The nanobody covers a surface of the Xcc1710-like domain-containing protein from Gammaproteobacteria that is built from a helix, the strands flanking it and the N-terminal segment, with aliphatic side chains lying among charged ones. All structures and effects on binding described here are computed rather than measured.

The target sequence is: MHFAEDRDIGEFAIRRYGPEGIEVNETLYPGPLLLTPERLETTGLPATLEALDEACLRPWLADRPEILLLGTGSRLRFPDPRLIAWVEAAGTGCEVMDTPAACRTWNILASDRRRVVALLFPL

The starting nanobody is: QVQLVESGGGSVQAGGSLRLSCAASGVTVEDVDMGWFRQAPGKQREFVAAIVDEKGITYYADSVKGRFTITRDNAKNTMYLQMDSLKPEDTAVYYCNAQVEGEENPLGTYWGQGTQVTVSS

Predicted complex (target, then binder):
């Protein structure tokens, strides 16, 4: 039987998600959540996907991460296509998923300090 | 119980190929997000490739893009990493990983025991 420890997901491991919010490292976050390999942020974020714009994302994309991972809540939804185009023109891959898929993808992609930024809207 | 068992490692000359396998039990590979990681001596473990979502969306580290291909075979419940054009820098222990949604508890992160890949110049 081979069973690996889960301590190696990275600094900000997503432990669960549900109607109550997203749990990162023993703390539950009920609202929108932004993660980088070095930071977790809950303030200054748009309350909804529809309010997301370039001004909100610009500080987080300044270091040109490889991927912006966008969790759109309980269902897959797409932001304004012009926003996606702007992100990709700056050299960052924009991946859009529902939030459960984004949480699982975050745990895989961020575990080795890959340059991923995740913006996760709650379920 | 979720188990991941890697196989297919070995020694090859630079420019050669290997295919790694990660046989899963306790989960269906189509239903979980999976990836390959590697750790060279004295270095931190690094991401290599992932296959996520039921549609099989793939991601690759820049260092392996174009040389490595991640796939899964749902009938055999196995994930693969085809490694072509191998370089000495690819020498590492390779681990498979799965992110599994638990019934009672949060996301489960599972690792295999690893398989050694050695690429000689």
């Amino acid at each position: 039987m081979h069973f690996a420890e889960d301590r190696d997901i990275g600094e900000f491991a997503i432990r669960r998600y549900g109607p109550e919010g997203i749990e990162v490292n023993e703390t539950l976050y009920p609202g929108p959540l932004l993660l980088t390999p070095e930071r977790l942020e809950t303030t200054g974020l748009p309350a909804t996907l529809e309010a997301l714009d370039e001004a909100c994302l610009r500080p987080w994309l300044a270091d040109r991460p490889e991927i912006l991972l966008l969790g759109t809540g309980s269902r897959l939804r797409f932001p304004d296509p012009r926003l996606i185009a702007w992100v990709e023109a700056a050299g960052t891959g924009c991946e859009v998923m529902d939030t459960p898929a984004a949480c699982r993808t975050w745990n895989i992609l961020a575990s080795d300090r890959r340059r991923v930024v995740a913006l996760l809207f709650p379920l | 119980q979720v188990q991941l068992v890697e196989s297919g490692g070995g020694s090859v000359q630079a420019g050669g190929s290997l295919r790694l396998s990660c046989a899963a039990s306790g989960v269906t590979v189509e239903d979980v997000d999976m990836g390959w990681f590697r750790q060279a001596p004295g270095k931190q473990r690094e991401f290599v490739a992932a296959i996520v979502d039921e549609k099989g969306i793939t991601y690759y580290a820049d260092s392996v893009k174009g040389r490595f291909t991640i796939t899964r075979d749902n009938a055999k419940n196995t994930m693969y990493l085809q490694m072509d054009s191998l370089k000495p820098e690819d020498t590492a222990v390779y681990y498979c990983n799965a992110q599994v949604e638990g019934e009672e508890n949060p996301l489960g992160t599972y690792w295999g025991q690893g398989t050694q890949v050695t690429v000689s110049s």

Numbering runs sequentially along each chain, not by an antibody scheme, and residues belong to the nanobody unless assigned to the target. Each candidate is made from the best design so far, the baseline, and compared with it.

The first candidate combines Lys55→Arg in CDR2 with Glu104→Gly in CDR3 and is predicted to be beneficial. Neither original residue has a steady contact with the target. Arg55 now hydrogen-bonds to the backbone of target Val96, while Gly104 stays unengaged and framework Arg45 loses its hydrogen bond and packing with target Asp8. A guanidinium group is a good donor to backbone carbonyls, so the new bond is a plausible cause, but the glycine may also contribute. Both replacements enter the baseline.

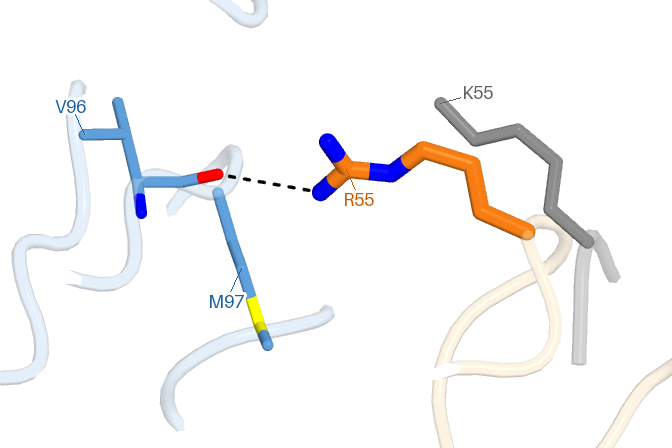
Lys55→Arg beside target Val96 and Met97, with the old side chain gray, the new one orange and target residues blue. Throughout, dashed lines are the polar contacts of just the one model drawn; the text counts only contacts that most of the models share.

Tyr59→Glu in CDR2 ranks far lower. The tyrosine lies against target Ile67, Glu95 and Leu109 and hydrogen-bonds to that glutamate. Glu59 reaches the same residues but trades the bond for a close pair of negative charges, and Phe47 and Gln99 lose some packing too. A partly hydrophobic site that already holds an acid is probably a poor place for another.

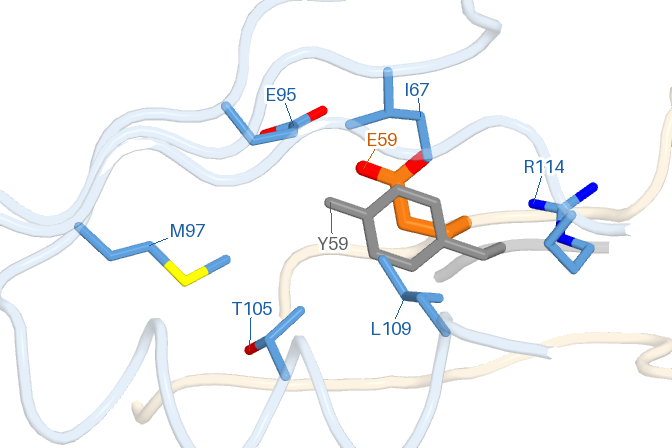
Tyr59→Glu among target Ile67, Glu95 and Leu109.

In CDR3, Leu107→Pro is expected to reduce affinity sharply. Leu107 rests against target Ile14, Arg15, Tyr17 and Arg104, and its main chain hydrogen-bonds to that of target Arg15. The variant cannot be placed reliably on the target, so its contacts are unknown. Proline lacks an amide hydrogen and restricts the backbone, which could spoil both the pairing and the side-chain fit.

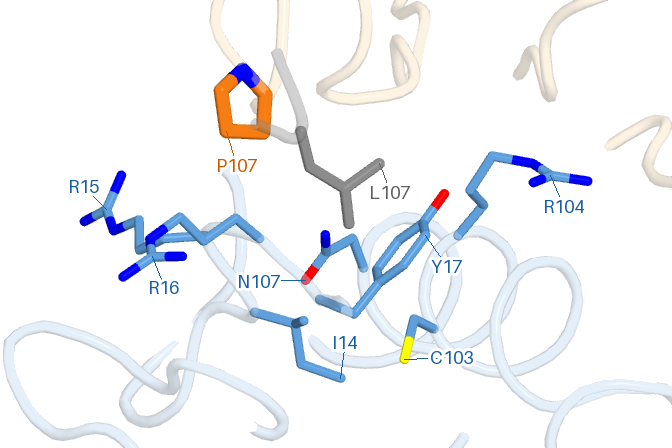
Leu107→Pro with target Ile14, Arg15, Tyr17 and Arg104.

Asp33→Met in CDR1, together with Val52→Trp in CDR2, is predicted to be strongly deleterious. Asp33 forms a salt bridge with target Arg104, while Val52 only grazes target Met97, Thr105 and Ile108. No dependable model of the new complex emerges. Methionine cannot keep the ion pair and tryptophan may be too bulky for the space, but this candidate cannot separate the two effects.

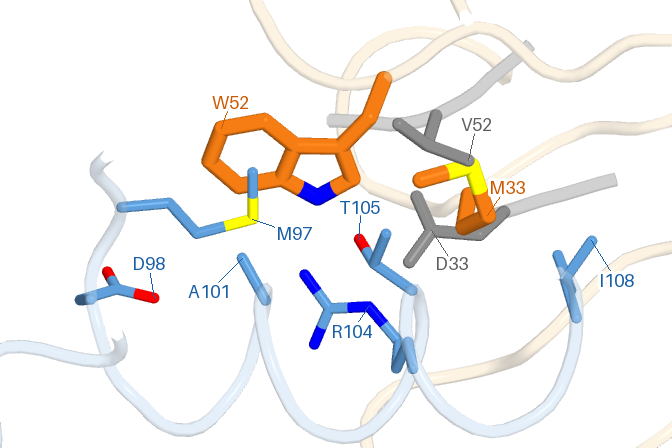
Asp33→Met and Val52→Trp near target Met97, Arg104, Thr105 and Ile108.

The pair Val52→Leu and Gln99→His ranks far lower. In the baseline, Gln99 of CDR3 lies along the target helix at Arg104, Asn107 and Ile108, hydrogen-bonding to the asparagine. The variant's binding mode is uncertain. A rigid imidazole may fail to reproduce the glutamine's bonding geometry, or the larger leucine may crowd a site where valine made only light contact.

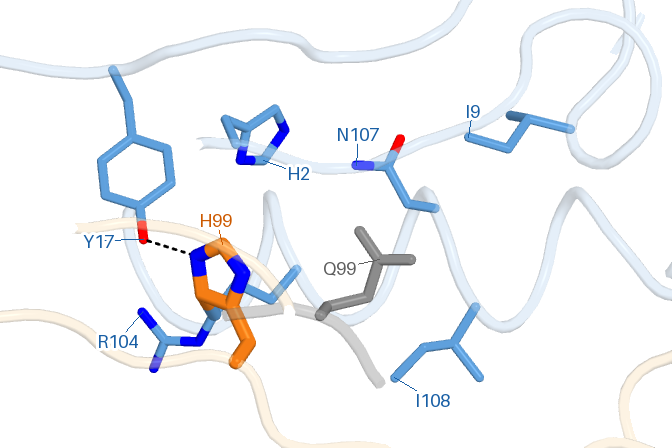
Gln99→His facing target Arg104, Asn107 and Ile108.

On its own, Asp33→Ile is expected to reduce affinity greatly. The prediction no longer settles on a bound arrangement, and here position 33 alone is responsible. The likeliest explanation is that a branched hydrocarbon cannot stand in for the carboxylate that pairs with target Arg104.

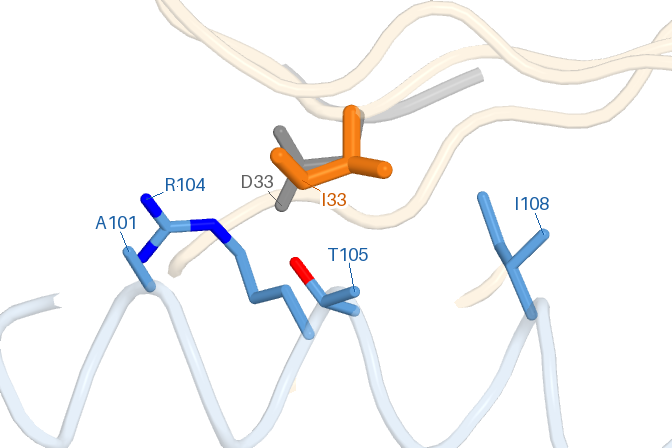
Asp33→Ile beside target Ala101, Arg104 and Thr105.

A candidate carrying Gln99→Asp and Thr109→Ser, both in CDR3, ranks far below the baseline. With no trustworthy complex to inspect, the old contacts are the only guide. Aspartate is shorter than glutamine and lacks its amide donor, so it may miss target Asn107. Serine gives up a methyl group at a position that leans on target Ile9. Either loss could matter.

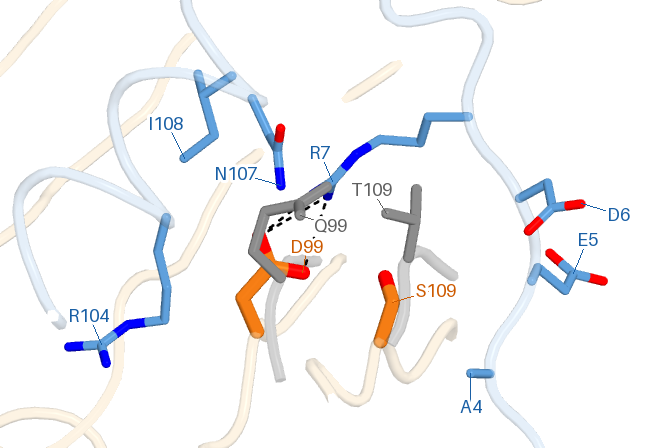
Gln99→Asp and Thr109→Ser with target Ala4, Arg7, Arg104 and Asn107.

Pro106→Arg in CDR3 is expected to enhance affinity. The proline only brushes target Arg15 and Arg16, and the arginine puts its positive charge near target Arg16, which hardly explains a gain. Next door, however, Asn105 begins to pack against target Tyr17 and hydrogen-bond to its backbone. Removing the proline may let the loop settle more closely against this strand. Arg106 joins the baseline.

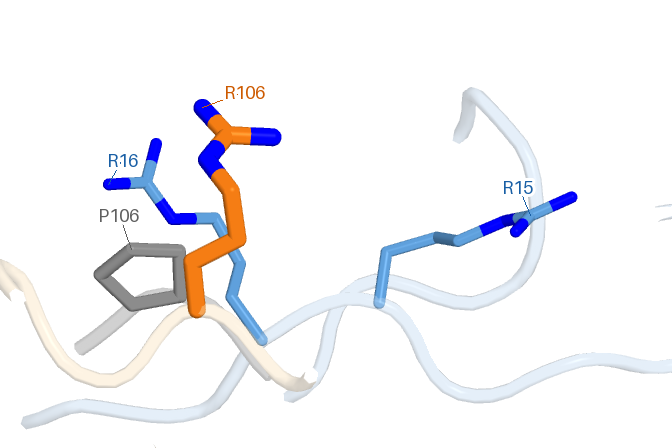
Pro106→Arg next to target Arg15 and Arg16.

Combining Met34→Trp in CDR1 with Glu101→Leu in CDR3 is predicted to be neutral. Position 34 makes only glancing contact with target Ile108 either way. Leu101 still lies against target Tyr17, but gives up the glutamate's hydrogen bond to it and the salt bridge to target Arg104. Those polar contacts seem more expendable than the Asp33 ion pair, unless the tryptophan compensates. Neither replacement is kept.

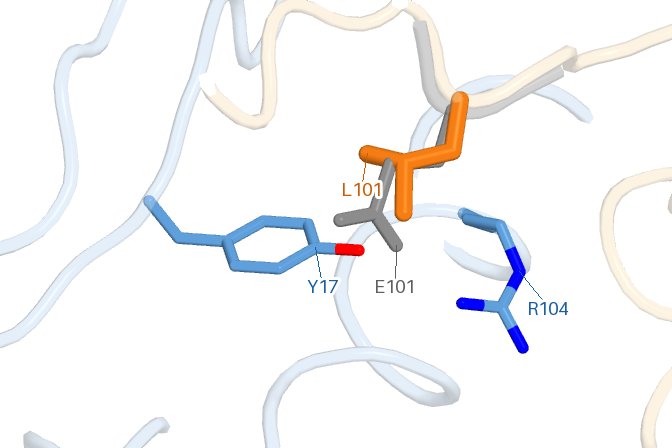
Glu101→Leu with target Tyr17 and Arg104.

With Asp33→Lys and Tyr59→Lys, the design ranks far lower. No reliable placement is found, so the explanation rests on chemistry. Lys33 would face target Arg104 with a like charge where there was a salt bridge. Lys59 might pair with target Glu95, but would forfeit the ring's packing against target Ile67, Thr105 and Leu109.

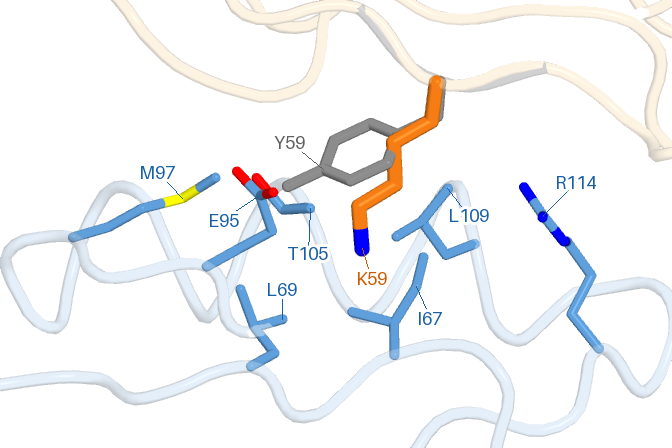
Tyr59→Lys, laid onto the baseline's pose, among target Ile67, Glu95, Thr105 and Leu109.

Two CDR2 replacements, Asp53→Pro and Ile57→Val, leave the ranking about level. Position 53 loses a faint contact with target Ala101, and position 57 stays just within reach of target Glu95 while leaving target Met97. Val52 also stops packing against target Thr105, as does Gln99 against target Arg104. The replaced side chains appear peripheral, which may be why the change is tolerated. The baseline stays as it is.

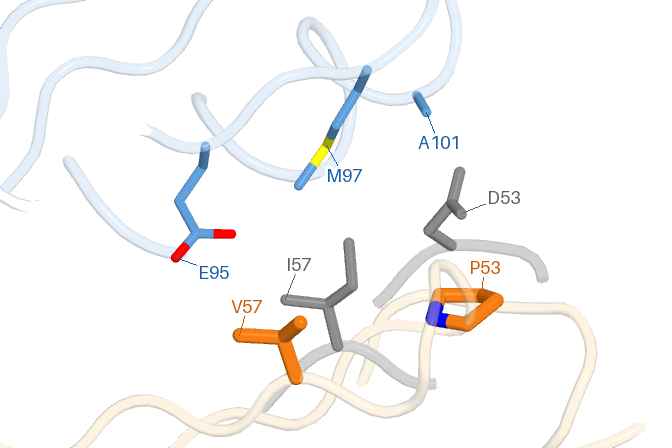
Ile57→Val and Asp53→Pro near target Glu95, Met97 and Ala101.

Asp53→Gln with Tyr59→Thr is predicted to be deleterious. Gln53 gains packing against target Met97 and Ala101, but Thr59 only skims the tyrosine's site and makes no hydrogen bond to target Glu95. The bond from Arg55 to target Val96 also disappears. The loss of the long aromatic side chain probably outweighs whatever the glutamine adds.

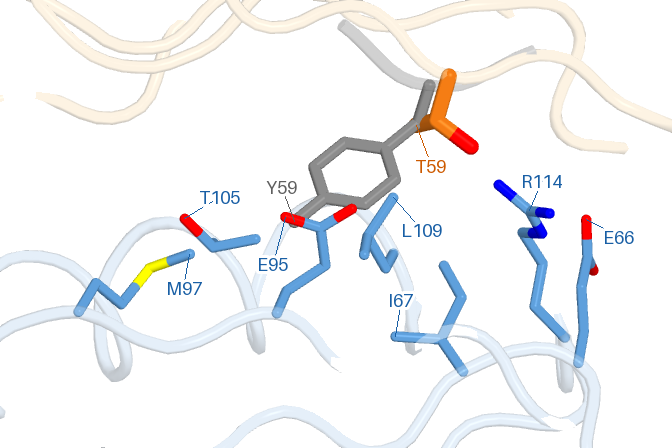
Tyr59→Thr with target Glu66, Ile67, Glu95, Leu109 and Arg114.

Tyr59→Gln and Leu107→Ala together are expected to reduce affinity severely. The modelled complex is too uncertain to yield new contacts. Glutamine can hydrogen-bond but has no ring to lay against target Ile67 and Leu109, and alanine is probably too small to fill the leucine's place among target Ile14, Tyr17, Cys103 and Arg104. The share due to each is unknown.

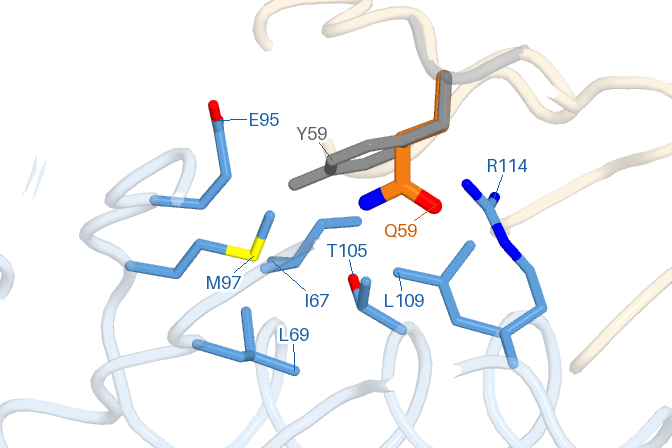
Tyr59→Gln, superposed on the baseline's pose, near target Ile67, Glu95 and Leu109.

Asp31→Leu in CDR1 with Tyr110→Leu in CDR3 ranks higher. Position 31 has no persistent target contact before or after, and position 110 exchanges a marginal contact with target Glu5 for one with target His2. Elsewhere, Glu101 loses packing against target Tyr17, and Leu107 against target Ile14. These contacts do not explain the gain, and neither replacement can be credited alone. Both pass into the baseline.

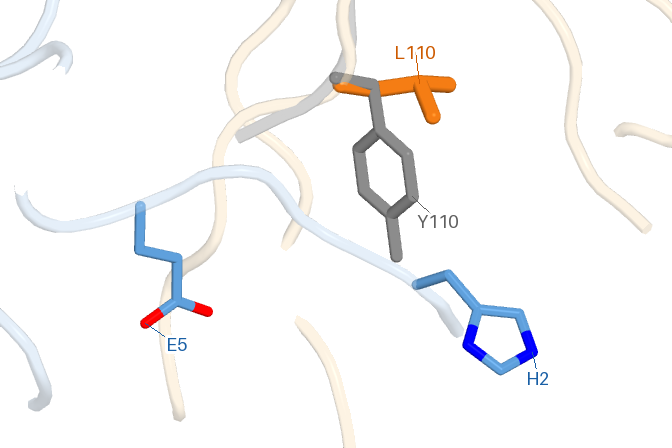
Tyr110→Leu beside target His2 and Glu5.

Gln99→Asp paired with Leu110→His is predicted to be strongly deleterious. Asp99 abandons the glutamine's contacts along the helix for a salt bridge with target Arg7, His110 makes no steady contact, and the nanobody shifts. Some new packing appears, including Phe37 against target Arg7, but Tyr59 loses its hydrogen bond to target Glu95, Phe47 leaves target Leu109 and Val52 leaves target Thr105. The new ion pair apparently cannot make up for the disturbed fit.

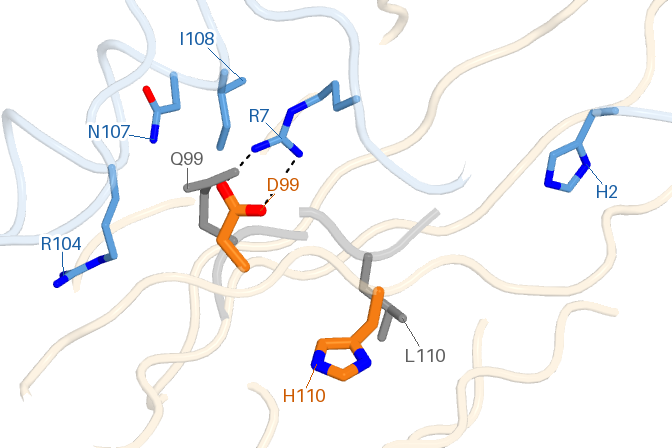
Gln99→Asp and Leu110→His with target His2, Arg7, Arg104 and Asn107.

The best design overall carries Asp31→Leu, Lys55→Arg, Glu104→Gly, Pro106→Arg and Tyr110→Leu. It ranks far higher than the starting nanobody, and its interface is predicted with confidence.

Its sequence is: QVQLVESGGGSVQAGGSLRLSCAASGVTVELVDMGWFRQAPGKQREFVAAIVDERGITYYADSVKGRFTITRDNAKNTMYLQMDSLKPEDTAVYYCNAQVEGEGNRLGTLWGQGTQVTVSS

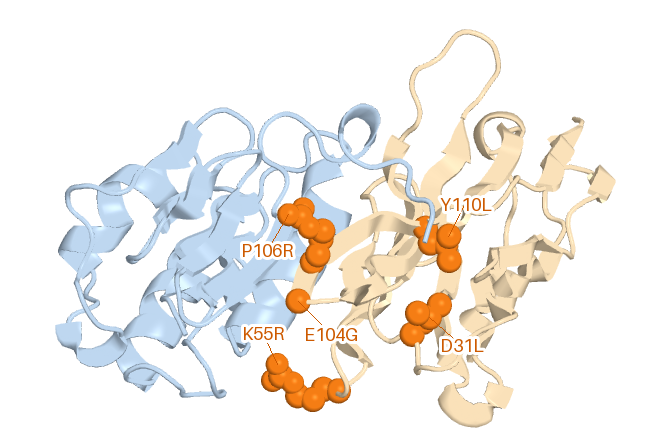
The whole final complex, with the target pale blue, the nanobody pale orange and side chains that differ from the start as orange spheres.

The predictions favor a binder that holds the target helix and the strands on both sides of it. Single replacements give the clearest support for an acid at position 33 facing target Arg104, a tyrosine at 59 that covers target Ile67 and Leu109 while bonding to target Glu95, and a leucine at 107 that packs beside target Tyr17 while pairing with the backbone of target Arg15. A glutamine at 99, bonded to target Asn107, also appears important, although it is only ever replaced alongside another residue.

Around that core, the predictions favor arginine over proline at 106 and, less certainly, an arginine at 55 that reaches the target backbone. Positions 34, 53, 57 and 101 seem to allow some variation. The changes to avoid are a hydrophobic or basic residue at 33, an acid or other non-aromatic side chain at 59, and proline at 107. Paired replacements also argue for caution with alanine at 107, aspartate or histidine at 99, and extra bulk at 52.